The starting design was a 126-residue nanobody (VHH) modelled against a co-chaperone DjlA N-terminal domain-containing protein from Aeromonadales. All structures and effects described here are predictions from a structural model, plausible but not experimentally verified.

Target sequence: MIKRLKQWLSGPKHEPPLPMQEEVAVAALLSEVMLADGVASNRERQQLESLLARLFGQTSAEVHDWLEQGRARQEEAVSLFEFTTHLKALPVPQREAILLALWQMALADGELDPQEEAIVRQVADLLYIPHSRYIRLKHQAEKPSGG

Starting design: QVQLQESGGGLVQPGSSLRLSCAASGFDFDYYYSHWVRQAPGKGPEWVSIITVILDGKNYATSVKGRFSISRDNPSKTLYLQMNSLRPEDSAVYYCARMAPNAVPPDILLYEFDYRGQGTQVTVSS

Predicted complex (target, then binder):
Amino acid sequence: MIKRLKQWLSGPKHEPPLPMQEEVAVAALLSEVMLADGVASNRERQQLESLLARLFGQTSAEVHDWLEQGRARQEEAVSLFEFTTHLKALPVPQREAILLALWQMALADGELDPQEEAIVRQVADLLYIPHSRYIRLKHQAEKPSGG
Amino acid sequence: QVQLQESGGGLVQPGSSLRLSCAASGFDFDYYYSHWVRQAPGKGPEWVSIITVILDGKNYATSVKGRFSISRDNPSKTLYLQMNSLRPEDSAVYYCARMAPNAVPPDILLYEFDYRGQGTQVTVSS
Repeated sequence: MIKRLKQWLSGPKHEPPLPMQEEVAVAALLSEVMLADGVASNRERQQLESLLARLFGQTSAEVHDWLEQGRARQEEAVSLFEFTTHLKALPVPQREAILLALWQMALADGELDPQEEAIVRQVADLLYIPHSRYIRLKHQAEKPSGG
Repeated sequence: QVQLQESGGGLVQPGSSLRLSCAASGFDFDYYYSHWVRQAPGKGPEWVSIITVILDGKNYATSVKGRFSISRDNPSKTLYLQMNSLRPEDSAVYYCARMAPNAVPPDILLYEFDYRGQGTQVTVSS
């Protein structure tokens, strides 16, 4: 957030490739949650990679490449709209899977940071996820397993 | 009640193709990850393939990559496995299985199936 404000105040016109694979957009959103307070532990980075591998069914260089592209896009982005605009037309189950993954990243170390929660809420709004589903997905991410 | 019913197995010659189907009912099919798992006689279960909820991400065990293709049709709640260039080593009972996306870290990397079907037999023999 602070980095993006500084970019805006500097006024540079950066025109990165605007078309973006949905996978890169998802990776960027997860990275935003991980970096919400500006610091990511090695454990959080490992958890991000593991989550992406599961989400996309990959354990390959593609996950790493999507993360690198996502990180580059985050440095140039002015808002989360840049990422969510690629995802909001997806079917409801897929948009909810993205939000569930964001909750899983935010809850990964057992403590929910208010800055992480704020990002998850903002993405839910931008993806048109109703508040009741936002809360249900949070509870789903808090459960150890099962149902 | 959650149900998964596999079909499409049979006895075929090496090099043949088969398409397996798995009919799902009793749950919101397109909210779950779907897998194929197989078990040959006297061996433990072997993971075969996954299709994810998000963006239909697909992956395969090394032994079947390039020969097998997973797909699904969410409106009909049906999972498929297209098996081409079948080999005797592919002989097994094939199961479809679902996986909930809410596994707790660090268990995210473990395939934890909460339900599977009864299986369909594939036998590849000359």

Residues are numbered sequentially along each chain, without an antibody numbering scheme. In the binder's CDR2, T52, V53, I54 and L55 lay against a largely helical target surface that included L55, F56, A97 and I98, while binder K58 and N59 hydrogen-bonded to the target loop at Q58 and G57. CDR1 rested on target P93, E96 and R54, and CDR3 reached target L100, Q104 and Q140. Each design was made from, and compared with, the best one so far, termed the working design.

## Design 1: L55G

Per the model, L55G probably lowered affinity sharply. Binder L55 had packed against target E22, E23 and F56, with a backbone hydrogen bond to Q94. The glycine variant could not be placed reliably, suggesting a need for the side chain's packing or its restraint on the loop.

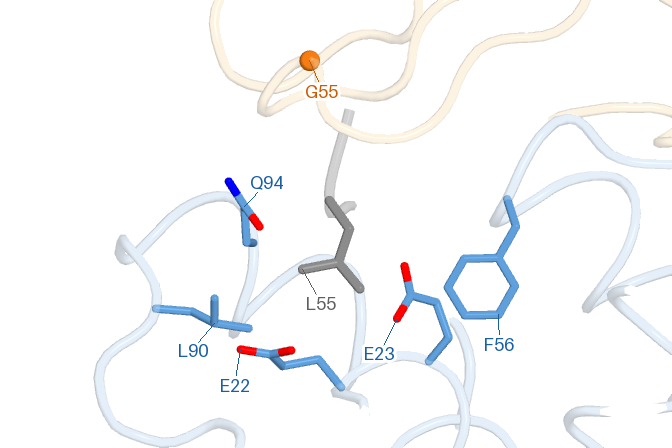
L55G overlaid on the earlier pose, with the old side chain in gray, the new residue in orange and target E22, E23, F56, L90 and Q94 in blue. Here and below, any dashes link polar atoms that lie close in one sampled model; the text counts only contacts that most of the models share.

## Design 2: I54V

Here I54V raised predicted binding and was carried forward. Valine kept the contacts with target F56 and I98 but gave up target L55, while binder V53 gained target Q94. The shorter side chain may have let the loop settle more comfortably.

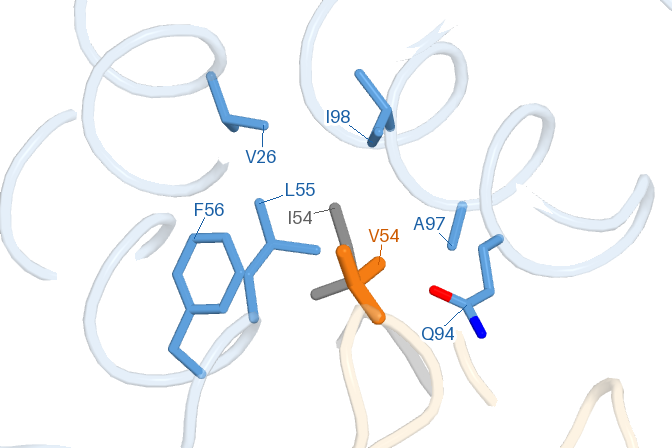
I54V with target V26, L55, F56, Q94, A97 and I98.

## Design 3: T52W

T52W was expected to weaken binding greatly. Threonine had packed against target L55 and F56 and hydrogen-bonded to the backbone of the former. No dependable pose emerged with tryptophan, whose ring was probably too large for a site so near the target backbone.

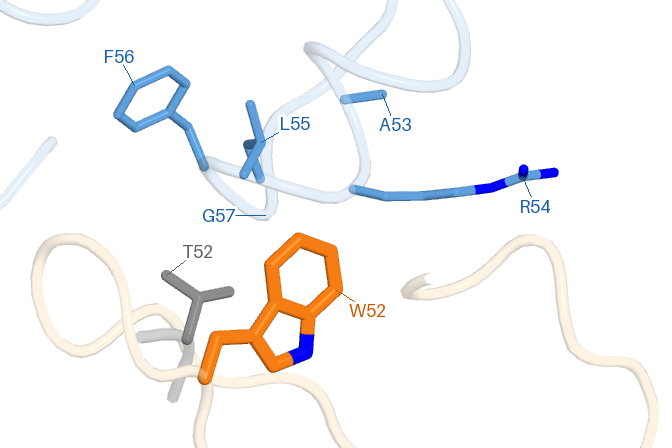
T52W with target residues A53 through G57.

## Design 4: Y31H+V104T

The Y31H+V104T variant, set against the working design, was predicted to be a far weaker binder. Binder Y31 had touched target P93, and binder V104 target S145, but the variant's placement was uncertain. Both mutations reduced nonpolar surface, and their effects could not be separated.

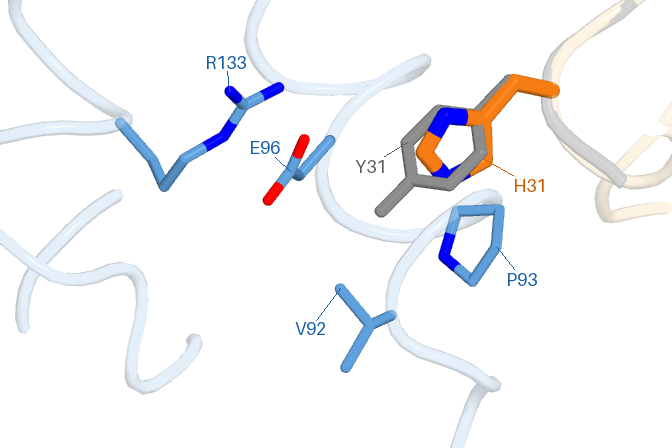
Y31H overlaid on the earlier pose, with target V92, P93, E96 and R133.

## Design 5: V53N

The computed verdict on V53N was greatly reduced binding. Valine had rested on target Q94 and A97, whereas the asparagine variant found no convincing pose. Burying an amide without hydrogen-bond partners is costly, which may account for the loss.

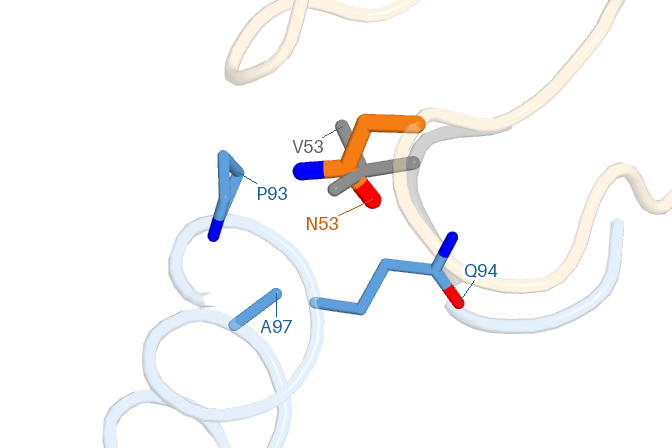
V53N overlaid on the earlier pose, with target P93, Q94 and A97.

## Design 6: P105S+P106A

Per the model, P105S+P106A probably boosted affinity, and both mutations entered the working design. Binder S105 only grazed target R54, against which proline had packed, and position 106 had no persistent contact before or after. Binder V104 gained target P144, perhaps because a less rigid CDR3 could shift.

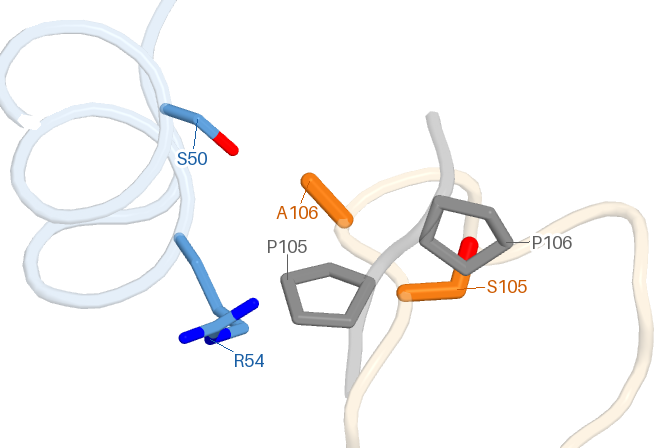
P105S+P106A with target S50 and R54.

## Design 7: L55D+K58Y

Here L55D+K58Y lowered predicted binding severely, leaving no reliable pose. Aspartate put a negative charge where leucine had met target E22, E23 and F56, making repulsion a plausible cause. Binder K58 had bonded to target Q58 through its backbone, and the tyrosine's share of the loss was unresolved.

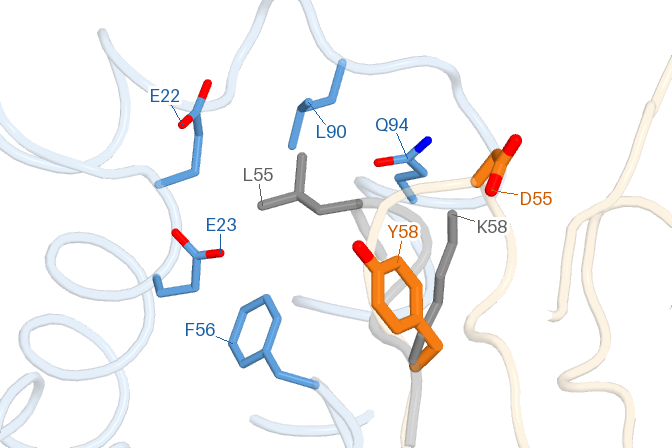
L55D+K58Y overlaid on the earlier pose, with target E22, E23, F56, L90 and Q94.

## Design 8: V54Y+G57D

The expectation for V54Y+G57D was much weaker binding. Binder V54 had sat among target L55, F56 and I98, and binder G57 had brushed target F56. The variant could not be positioned with confidence. Tyrosine may have overfilled the hydrophobic site, or replacing glycine may have strained the loop.

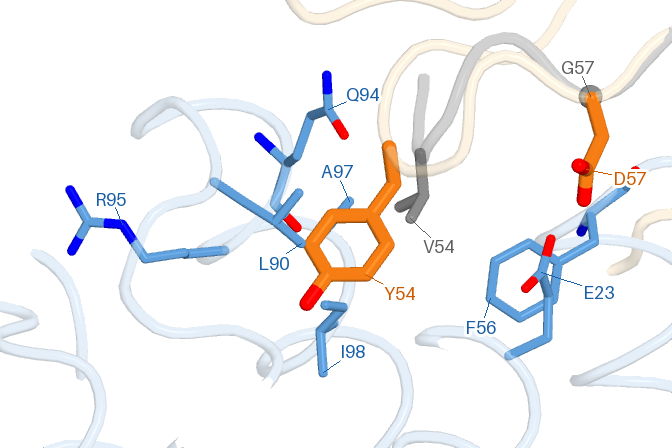
V54Y+G57D overlaid on the earlier pose, with target residues including E23, F56, Q94 and I98.

## Design 9: Y33N+V54L

The Y33N+V54L variant was a stronger predicted binder than the working design and replaced it. Leucine retained target L55, F56 and I98 and added Q94, whereas binder N33 barely reached target R54, which tyrosine had both packed against and hydrogen-bonded. Binder I50 gained target G57, binder V53 traded target A97 for P93, and CDR3 packing moved from target P144 to S145. Better filling by leucine was a possible explanation, although neither mutation was made alone.

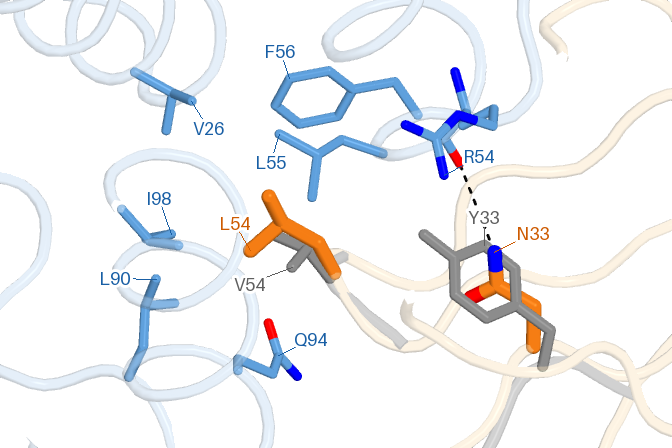
Y33N+V54L with target residues including R54, L55, F56, Q94 and I98.

## Design 10: T52V

The modelled verdict on T52V was essentially unchanged binding, and threonine was retained. Valine kept target F56 but lost the packing and hydrogen bond to target L55, and binder I50 left target G57. A small, branched shape apparently mattered more here than the hydroxyl.

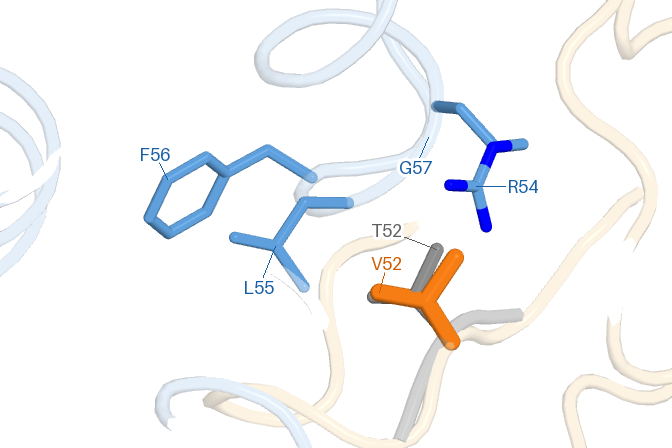
T52V with target R54, L55, F56 and G57.

## Design 11: Y31L

Per the model, Y31L probably lowered affinity by a wide margin. Leucine held target P93 but not E96. Binder V53 also lost target P93 and Q94, and binder L55 lost target E23, while binder S105 gained a backbone hydrogen bond to target S50. The tyrosine may therefore have helped to seat CDR2 as well.

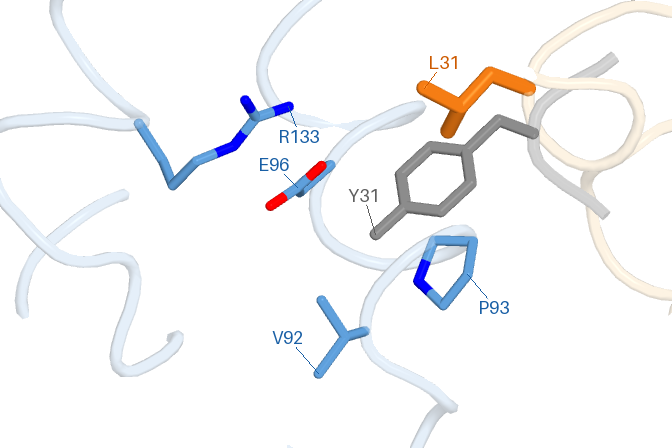
Y31L with target V92, P93, E96 and R133.

## Design 12: Y31K

Here Y31K lowered computed binding steeply. Lysine likewise kept target P93 and lost E96, despite the glutamate's opposite charge. It also lay close to the positively charged target R133, so repulsion probably compounded the loss of the ring.

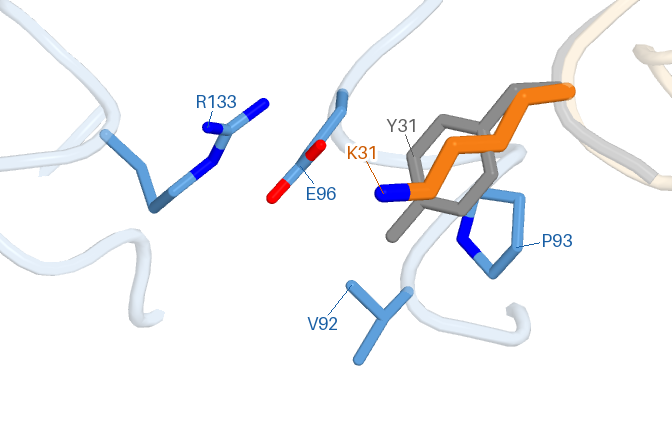
Y31K with target V92, P93, E96 and R133.

## Design 13: D30N+L54S

D30N+L54S was expected to weaken binding greatly, and it gave no trustworthy pose. Binder D30 had touched target P93, and binder L54 had packed among target L55, F56, Q94 and I98. A small, polar serine would suit that site poorly, though a contribution from D30N could not be excluded.

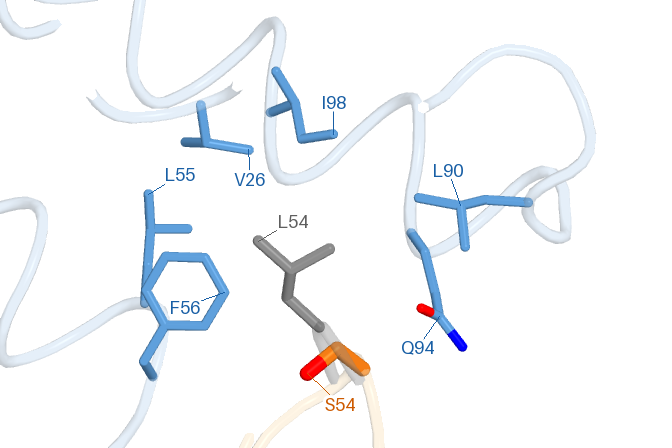
L54S overlaid on the earlier pose, with target residues including L55, F56, Q94 and I98.

## Design 14: Y111E

The Y111E variant, set against the working design, was modelled as a roughly equivalent binder and was not adopted. Neither side chain engaged the target consistently, which probably explained the tolerance. Binder N102 lost target S145 at no evident cost.

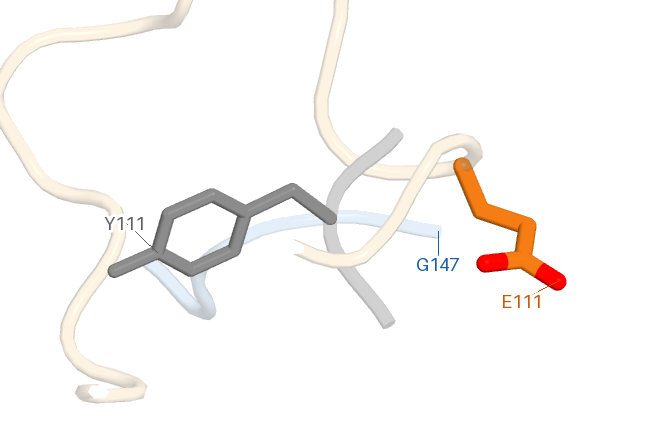
Y111E with target G147, the earlier binder overlaid on the new pose.

## Design 15: L54I

The predicted verdict on L54I was reduced binding. Isoleucine kept leucine's partners and added target A97, and binder A106 gained a backbone hydrogen bond to target S50. However, binder T52 lost its hydrogen bond to target L55, and binder L55 lost target E23. Since isoleucine had also trailed valine, its particular shape may have displaced the surrounding loop.

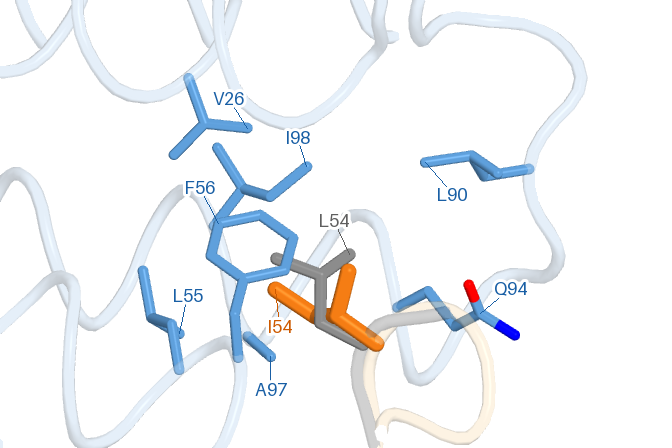
L54I with target residues including L55, F56, Q94, A97 and I98.

## Design 16: A106P

Per the model, A106P probably boosted affinity, and the restored proline was kept. It touched target S50 more lightly than alanine had, and binder L55 lost target F56. In exchange, binder P101 and N102 formed backbone hydrogen bonds to target R54 and Q104, respectively, and P101 met target Q140. Proline may have steadied CDR3, which would suggest that the gain in design 6 came from P105S, although the backgrounds differed.

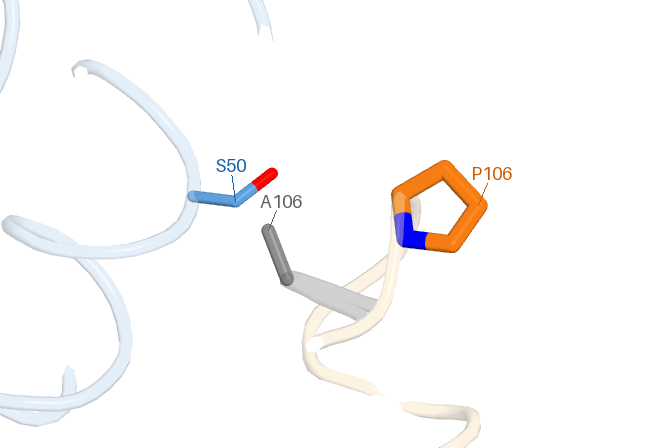
A106P with target S50, the earlier binder overlaid on the new pose.

## Design 17: T52N+A103E

Here T52N+A103E lowered predicted binding drastically. Binder N52 still touched target L55 but lost the hydrogen bond to it and the packing on F56. Binder E103 merely skimmed target Q104, whereas the alanine backbone had bonded to target R54. CDR2 packing rearranged, and binder P101 and N102 lost their contacts with target Q140. With both loops disturbed, either mutation could have been responsible.

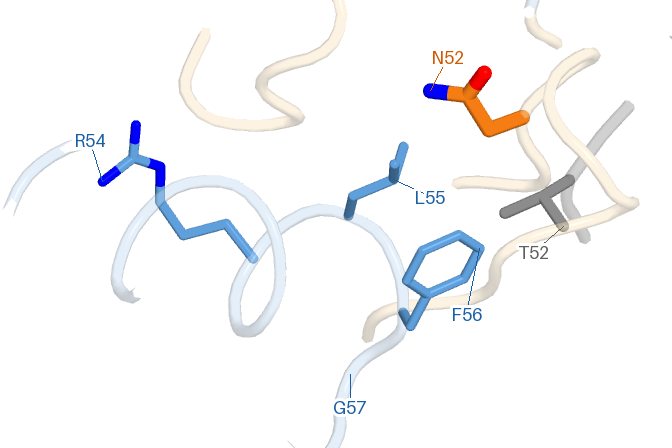
T52N with target R54, L55, F56 and G57.

## Design 18: N59H

The computed verdict on N59H was reduced binding, so asparagine stayed. Histidine exchanged the hydrogen bond to the target G57 backbone for bonds to target Q58 and the F56 backbone, and packed against target G57 and Q58. These added contacts did not explain the decline.

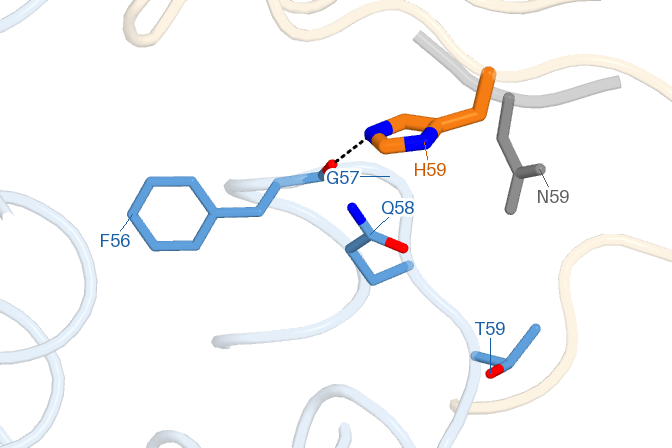
N59H with target F56, G57, Q58 and T59.

## The final design and the target's preferences

Design 16 was the best overall, with far better predicted binding than the start, from which it differed by Y33N+I54L+P105S.

Final design: QVQLQESGGGLVQPGSSLRLSCAASGFDFDYYNSHWVRQAPGKGPEWVSIITVLLDGKNYATSVKGRFSISRDNPSKTLYLQMNSLRPEDSAVYYCARMAPNAVSPDILLYEFDYRGQGTQVTVSS

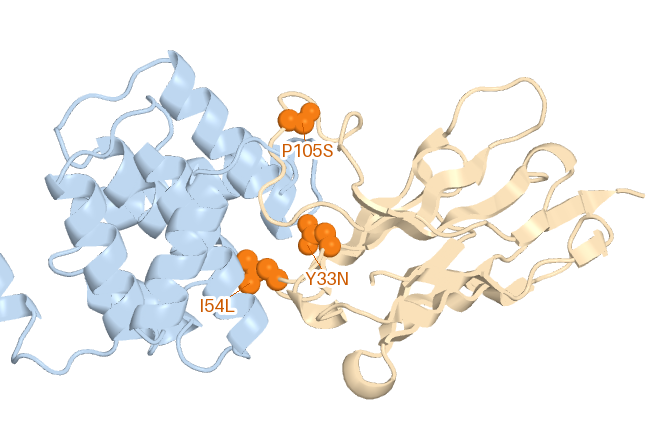
The final complex, with the target in pale blue, the binder in pale orange and side chains that differ from the start as orange spheres.

The predictions favored a closely fitting, largely nonpolar CDR2 against target L55, F56, Q94 and I98. On the binder, this meant threonine or valine at 52, valine at 53, leucine in preference to isoleucine at 54, and leucine at 55. On either side, they favored binder Y31 across target P93 and E96, and binder N59 bonded to the target G57 backbone. CDR3 did best with S105 and P106, with its residues 101 to 103 hydrogen-bonding to target R54, Q104 and the C-terminal segment. Binder position 111 tolerated a charge.

The models argued against a bulky ring at binder position 52, an amide at 53, glycine at 55, histidine at 59, and leucine or lysine at 31. Serine or tyrosine at 54, aspartate at 55 and glutamate at 103 were also suspect, although each was examined only alongside another mutation.